Biochemist: The target is a carboxypeptidase regulatory-like domain-containing protein from Hymenobacter: MLLSVAGFVSCNSERVTSSPSSLRGQEEVRFRAAPGSAPVLVGRVQVVDEAGRFPVAKALVSIDGQAHYTDAFGAYRVPVAPGKHQVVVEHTGMRPARTTVKVEPGDSVQVTFYLRHND

The starting binder is a nanobody: EVQLVESGGGLVQTGDSLRLSCAASGSNISNYRPAWFRQAPGKQRELVARVLNADNIYYADFAKVRFTISRDTAKQTVYLQMSSLRPEDTAVYYCAVSIRGQFYWGQGTQVTVSS

Computed backbone of the complex, before any changes:
């Protein structure tokens, strides 16, 4: 799975060495699942600040008004139907992120959110 | 203006515990994201622990099991509880808070761990 390999390497690198000022909003990567697989919205929630980027556990990931929560690594994975989905990501003290994600039939989407503190 | 003063450092032996304190003045620390950093001779300053919010406290890998960051808002103090200390923990430890995307630093307190 692209996410698990990328998540492994990206998590380690992004937590320690990445510049906070270079990451904004969200990143979307479309990928084709094996035939017979249901589409998913999958990804991570991170907060980016002057000390680096950090996974955000227990972040609310609202997809079409239905609540989901990131795990201890800031990860989420939600099966979805093809079509447009409204995604809102939030946690205490952080600026909410909001986007619409279009999921094509036969495709899944990896969406990583980069939140900022609500200063 | 916030001011930070660390204390509690010193010379200890391998295996000892030590609690560092960071007194904050000039503003309410409950509004900030406190952190501890350390810097050993000849090395770059590195993050030890950081409070992002109630659900999210980050620890560097070397600190995850042995160190605990905490705070007491009534005393306006941030703590770093260190246990099972090792010689490689020898460093100057700095308290920091982040305000509007910028760190404000204390002067540092020396921790020296002998064999």
């Amino acid at each position: 799975m692209l996410l698990s390999v990328a998540g492994f390497v990206s998590c380690n690198s992004e937590r320690v060495t990445s510049s906070p000022s270079s990451l904004r909003g969200q990143e979307e990567v479309r990928f084709r699942a094996a035939p017979g697989s249901a589409p998913v919205l999958v990804g991570r929630v991170q907060v980016v600040d002057e000390a680096g980027r950090f996974p955000v556990a227990k972040a609310l990931v609202s997809i079409d008004g239905q609540a989901h929560y990131t795990d201890a690594f800031g990860a989420y994975r939600v099966p979805v139907a093809p079509g447009k989905h409204q995604v809102v990501v939030e946690h205490t003290g952080m600026r909410p992120a909001r986007t619409t994600v279009k999921v094509e039939p036969g495709d899944s989407v990896q969406v990583t959110f980069y939140l900022r503190h609500n200063d | 203006e916030v001011q930070l003063v660390e204390s509690g450092g010193g010379l200890v032996q391998t295996g000892d515990s030590l609690r560092l304190s960071c007194a904050a003045s000039g503003s309410n620390i409950s509004n900030y994201r406190p952190a501890w950093f350390r810097q050993a001779p000849g090395k770059q300053r590195e993050l030890v622990a950081r409070v992002l919010n109630a659900d999210n406290i980050y620890y560097a890998d070397f600190a995850k099991v042995r160190f605990t960051i905490s705070r007491d808002t009534a005393k306006q103090t941030v703590y770093l509880q260190m246990s099972s200390l090792r010689p490689e923990d020898t460093a100057v430890y700095y308290c920091a808070v982040s305000i509007r995307g910028q760190f404000y630093w204390g002067q540092g307190t020396q921790v020296t761990v002998s064999s």

Where do they meet?

Structural biologist: Every structure and outcome here is a prediction, with no binding measurements behind it. Numbering runs sequentially along each chain, without an antibody scheme.

The site has an acidic part, with D49, E50 and D119 near H117, faced by the binder's CDR1 and CDR3 loops and the start of CDR2. The rest of CDR2 covers the target's hydrophobic F54 and V56 and a more polar patch around K58 and H91. Each design is compared with the baseline, the best one so far.

Biochemist: What does the replacement Q102T do? The binder's Q102, in CDR3, only grazes the target's E50.

Structural biologist: Predicted binding is about the same, so Q102 stays. Threonine makes no lasting target contact, and there was probably little to lose.

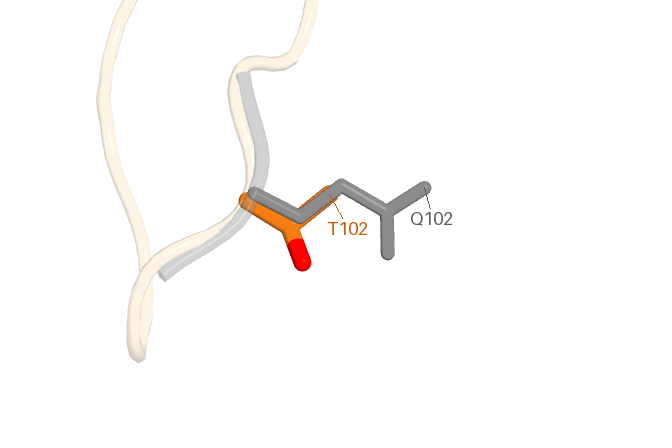
Q102T, with the old side chain gray and the new one orange; target residues, blue in close-ups, are too distant to appear. Dashes in these pictures mark polar contacts in a single prediction; the text counts only contacts that most of the models share.

Biochemist: And D55T, in CDR2? The aspartate rests against the target's K58 and H91 and hydrogen-bonds to H91.

Structural biologist: That design is predicted to bind worse, and D55 stays. Threonine hardly reaches H91. The binder's N56 picks up a bond to that histidine but loses its packing against the target's A57. A short, branched, neutral side chain seems a poor substitute for the carboxylate.

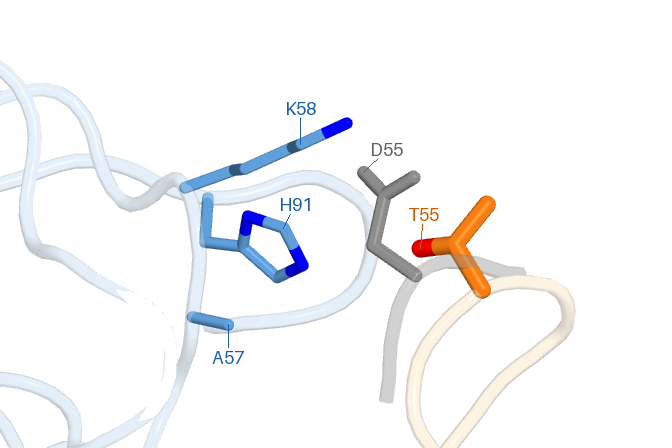
D55T beside target residues A57, K58 and H91.

Biochemist: The binder's R50, in CDR2, forms salt bridges with the target's D49 and E50. What about R50K?

Structural biologist: It is predicted to boost binding and becomes the baseline. Lysine keeps the bridge to D49 and lies against the target's A51 and F54, while the binder's L52 gains contact with the target's V47 and H117. The slimmer cation may let this region fit more closely while still answering the negative charge.

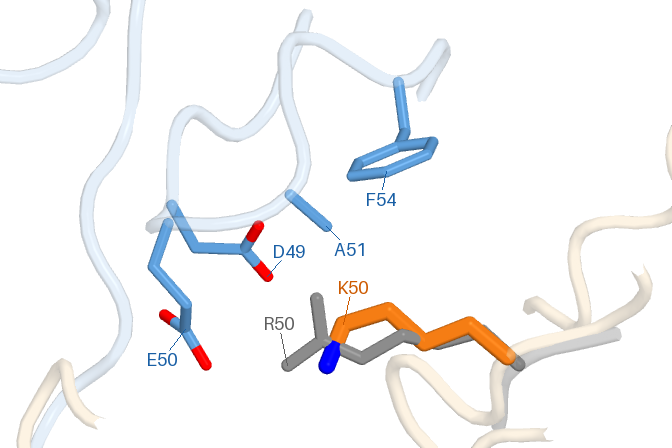
R50K with target residues D49, E50, A51 and F54.

Biochemist: So L52, in CDR2, now touches the target's V47, F54 and H117. How does L52F fare?

Structural biologist: It is predicted to bind far worse, so leucine remains. Phenylalanine touches the same residues, but the binder's K50 loses its packing against A51 and F54, and its N53 loses a bond to the target's T92 backbone. The ring probably crowds its neighbours, outweighing a new salt bridge from binder D55 to target K58.

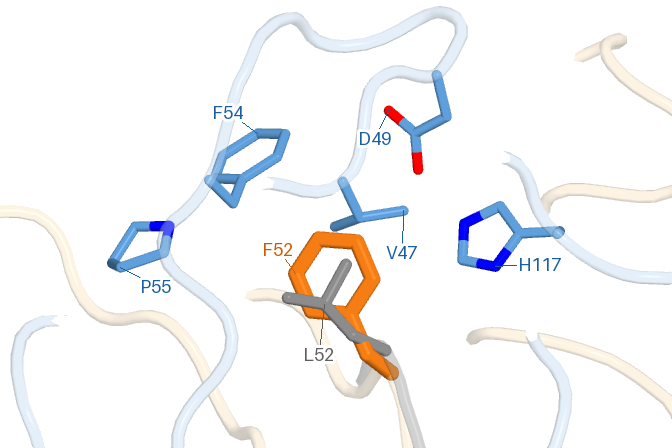
L52F among target residues V47, D49, F54, P55 and H117.

Biochemist: F103A removes a CDR3 ring that lies against the target's E50 and A51. What follows?

Structural biologist: Predicted binding hardly changes, and the baseline keeps F103. Alanine only brushes E50, which suggests that the ring's contacts contribute little.

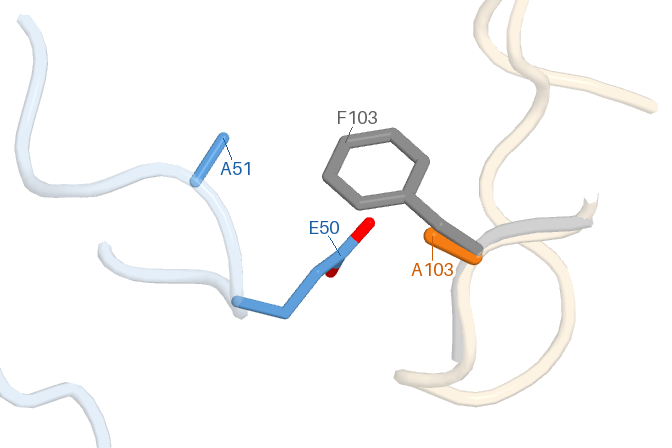
F103A next to target residues E50 and A51.

Biochemist: In CDR1, R33 leans on and hydrogen-bonds to the target's H117, and forms a salt bridge with its D119. What does R33Q do?

Structural biologist: The replacement is predicted to diminish binding and is dropped. Glutamine still touches H117, but the hydrogen bond and salt bridge are gone. A new bond from the binder's G101 backbone to the target's E50 apparently cannot make up for losing a long, positive side chain beside an acidic surface.

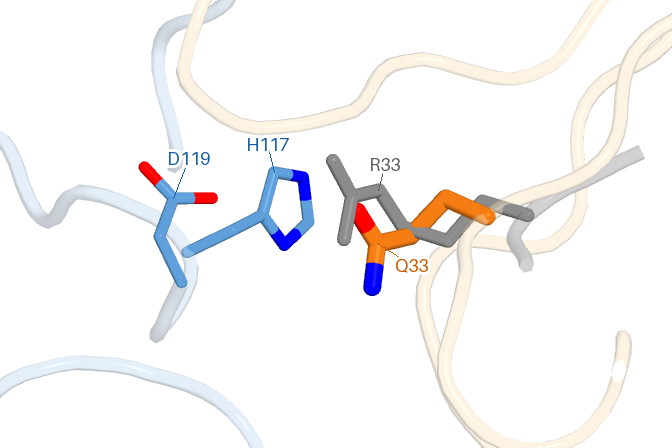
R33Q with target residues H117 and D119.

Biochemist: What about N53F? This CDR2 asparagine hydrogen-bonds to the target's H91 and the backbone of T92.

Structural biologist: The design is predicted to bind far worse, so N53 stays. The ring contacts the target's V56, H91 and M94 but can make neither bond, and the binder's D55 loses its contact with K58 and its bond to H91. Added hydrophobic contact seems a poor trade for that polar network.

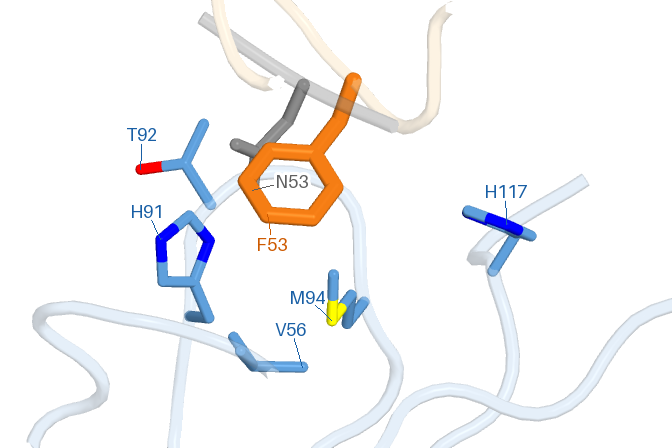
N53F among target residues V56, H91, T92, M94 and H117.

Biochemist: S98, in CDR3, hydrogen-bonds to the target's E50. What happens with S98Y?

Structural biologist: Binding is predicted to stay level, leaving the baseline as it is. Tyrosine rests on E50 without the bond. The binder's R33 gains salt bridges to the target's D49 and E50, while its K50 and L52 lose some hydrophobic contact, so gains and losses may cancel.

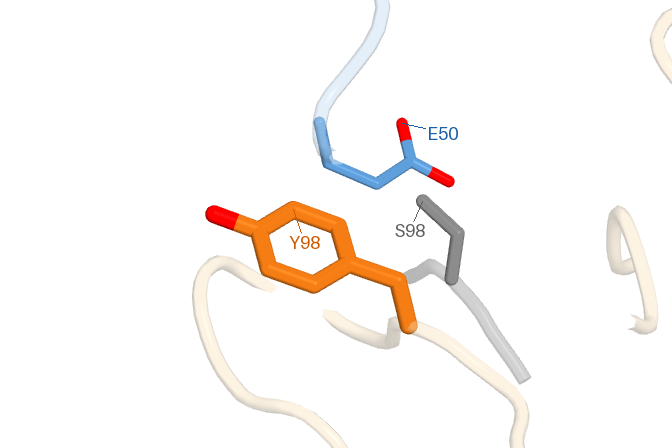
S98Y beside target residue E50.

Biochemist: And G101S? That CDR3 glycine makes only glancing contact with the target's E50 and D119.

Structural biologist: No appreciable change in binding is predicted, and glycine stays. The serine's backbone hydrogen-bonds to D119, but such a bond may do little more than replace one to water.

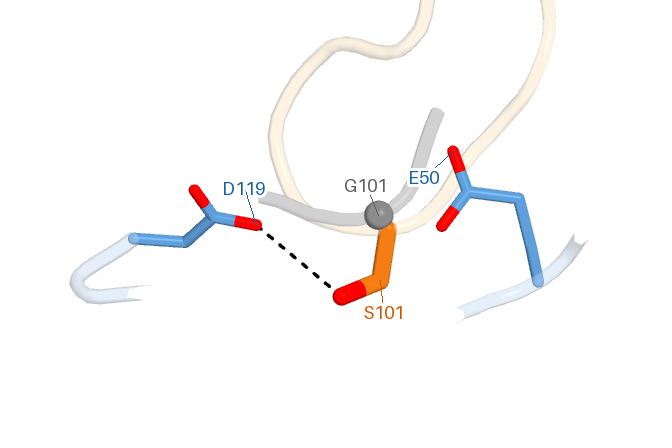
G101S with target residues E50 and D119.

Biochemist: N56, in CDR2, nestles against the target's V56 and A57 and bonds to the A57 backbone. What does N56Q give?

Structural biologist: It is predicted to diminish binding greatly and is not kept. The complex cannot be modelled reliably, so there are no new contacts to interpret. Possibly the extra methylene puts the amide out of register with the target's backbone.

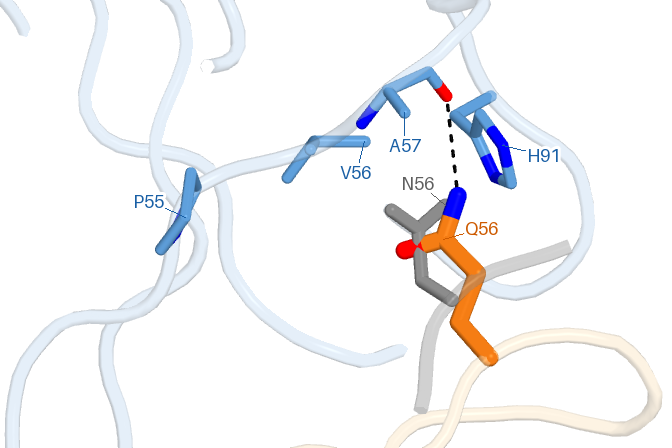
N56Q near target residues P55, V56, A57 and H91.

Biochemist: Back at the binder's S98, with its hydrogen bond to the target's E50, what about S98K?

Structural biologist: That design is predicted to bind far worse, so serine remains. Lysine does contact E50 and form a salt bridge, but the binder shifts, losing the bond from its N53 to H91 and the contact of its F103 with A51. Accommodating this charge pair seems to cost more elsewhere than it gains.

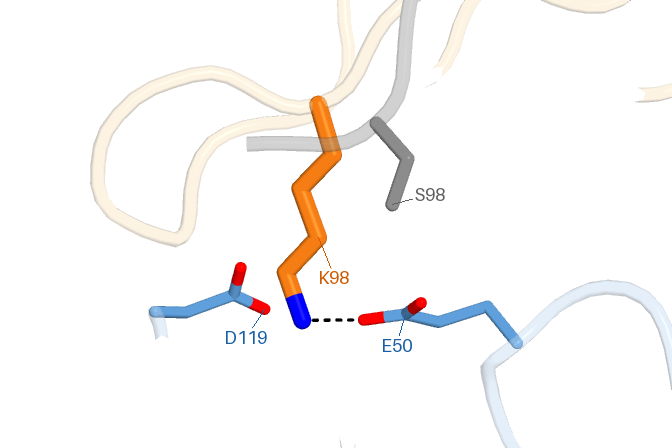
S98K with target residues E50 and D119, the old binder laid onto the new pose.

Biochemist: And S98T, replacing the same E50-bonded serine?

Structural biologist: This one is predicted to bind better, and T98 joins K50 in the baseline. Threonine keeps the hydrogen bond and adds packing against E50. The binder's R33 gains bridges to the target's D49 and E50, its K50 trades contact with F54 for D49, and its L52 leaves H117. Keeping the hydroxyl while adding only a methyl probably gives a snugger fit.

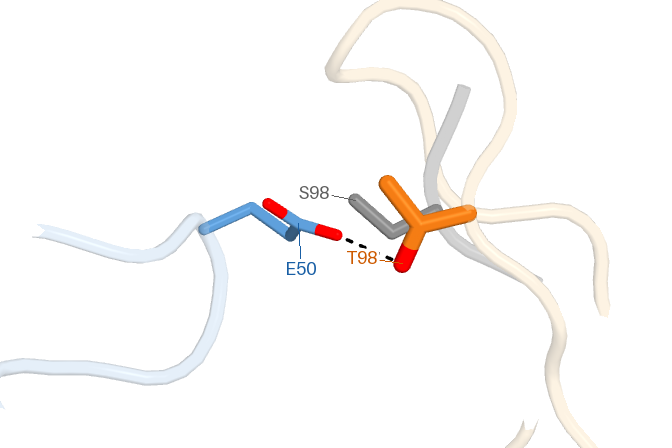
S98T beside target residue E50.

Biochemist: In this baseline, the binder's L52 touches the target's V47, D49 and F54. What does L52F do here?

Structural biologist: It is predicted to diminish binding, and leucine stays. The ring keeps those contacts and adds the target's H117, and binder D55 again bridges to K58. However, the binder's K50 and F103 both lose the target's A51. In both backgrounds, extra bulk appears to disturb nearby packing.

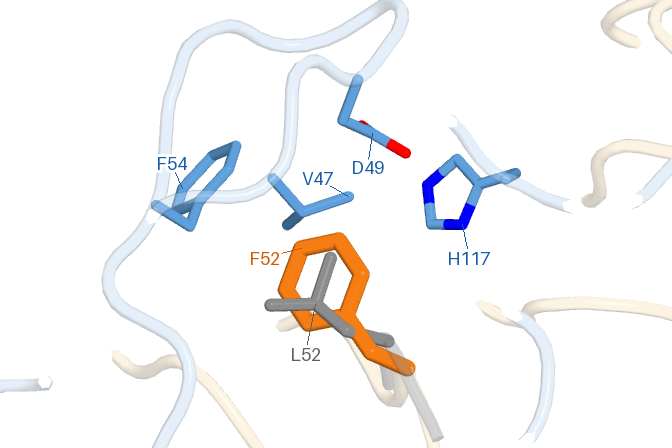
L52F with target residues V47, D49, F54 and H117.

Biochemist: The binder's K50 now lies against the target's D49 and A51, with salt bridges to D49 and E50. How about K50W?

Structural biologist: The design is predicted to bind far worse, so lysine is retained. No trustworthy bound arrangement emerges. Chemically, a large neutral ring cannot form those bridges and may not fit.

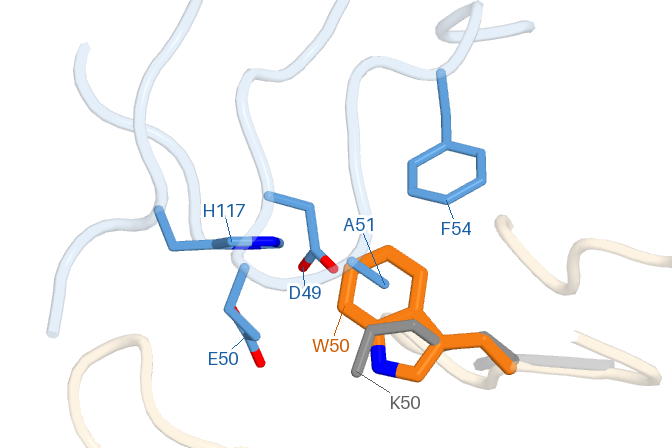
K50W laid onto the earlier design's pose, with target residues D49, E50, A51, F54 and H117.

Biochemist: What of D55E? The binder's aspartate still touches the target's K58 and H91 and bonds to H91.

Structural biologist: It is predicted to bind about as well, and D55 stays. Glutamate gives up the K58 contact but still touches and bonds to H91. Together with the threonine result, this suggests that a carboxylate reaching H91 matters more than its exact length.

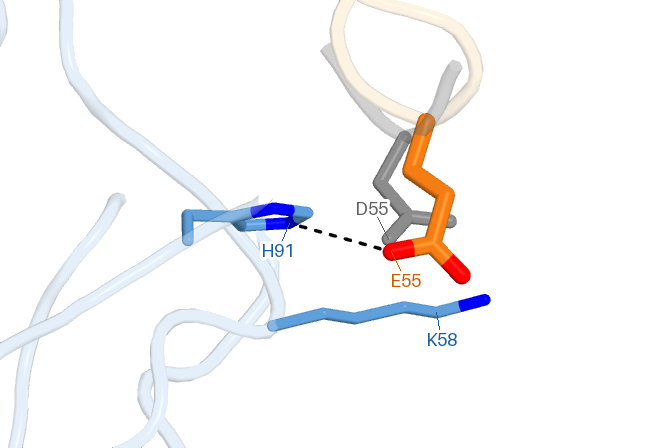
D55E with target residues K58 and H91, the old binder laid onto the new pose.

Biochemist: I99, in CDR3, has no consistent contact with the target. What does I99R do?

Structural biologist: It is predicted to boost binding and enters the baseline. Arginine lies against the target's D119, and its backbone bonds to E50. The binder's neighbouring R100 also gains contact with D119 and backbone bonds to both acids. The added positive charge may draw the loop toward this acidic patch, letting its main chain engage.

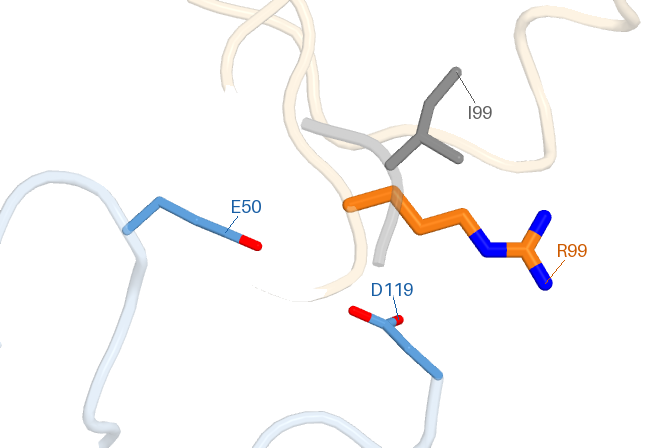
I99R with target residues E50 and D119, the old binder laid onto the new pose.

Biochemist: And N56E, where the binder's asparagine touches the target's V56 and A57 and bonds to the A57 backbone?

Structural biologist: That design is predicted to bind far worse, so N56 stays. Glutamate keeps the A57 interactions and touches and bonds to the target's H91, but leaves V56. The binder's R33 also loses its bridges to D49 and E50. Since glutamine fares badly too, extra length is a likelier cause than charge alone.

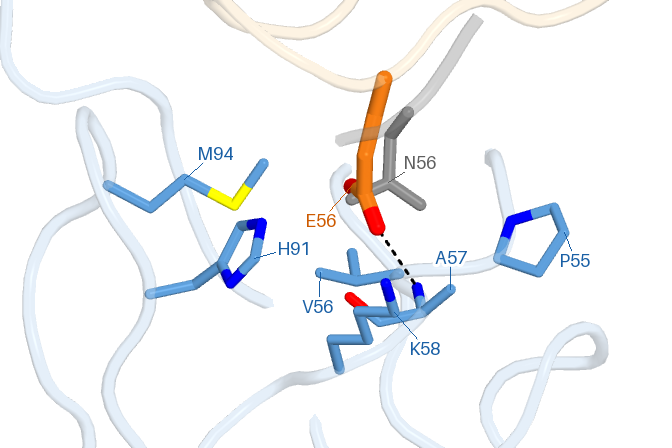
N56E among target residues P55, V56, A57, K58, H91 and M94.

Biochemist: What about Q102R, at the CDR3 glutamine that just skims the target's E50?

Structural biologist: Predicted binding is essentially unchanged, and Q102 stays. Arginine also only skims E50, so positive charge seems to offer little at the fringe of the site.

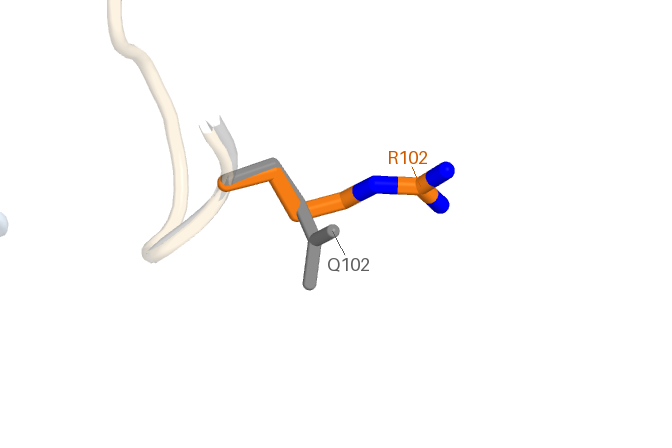
Q102R, with no target residue close enough to be drawn.

Biochemist: Which design is best overall?

Structural biologist: The one carrying R50K, S98T and I99R, which is predicted to bind far better than the starting nanobody: EVQLVESGGGLVQTGDSLRLSCAASGSNISNYRPAWFRQAPGKQRELVAKVLNADNIYYADFAKVRFTISRDTAKQTVYLQMSSLRPEDTAVYYCAVTRRGQFYWGQGTQVTVSS

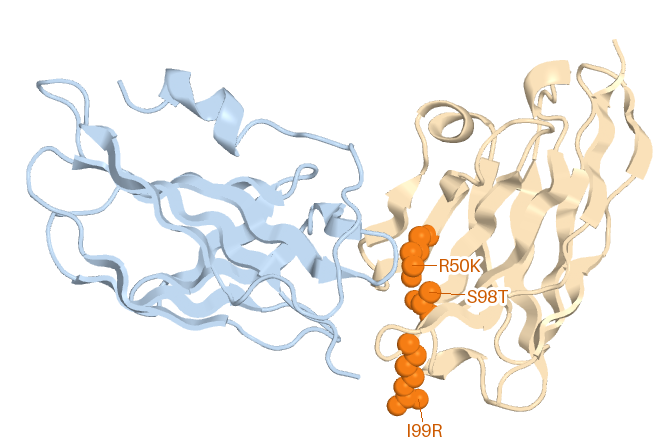
The final complex, with the target pale blue, the binder pale orange and the side chains from R50K, S98T and I99R as orange spheres.

Biochemist: What does this target want from a binder?

Structural biologist: The predictions favor well-placed positive charge facing the target's D49, E50 and D119: arginine at binder positions 33 and 99, and lysine at 50. At 98 they favor threonine, whose small side chain both bonds to and fits against E50.

In CDR2, they favor leucine at 52 against the target's V47 and F54, with the binder's L47 and Y58, neither varied here, also covering F54. The polar patch is best served by asparagine at 53 for the target's H91 and T92, either acidic residue at 55 for H91, and asparagine at 56 for the A57 backbone.

They disfavor aromatic bulk at binder positions 50, 52 and 53, longer side chains at 56, lysine at 98, and losing the charge at 33 or 55. The replacements at 101 to 103 make little predicted difference.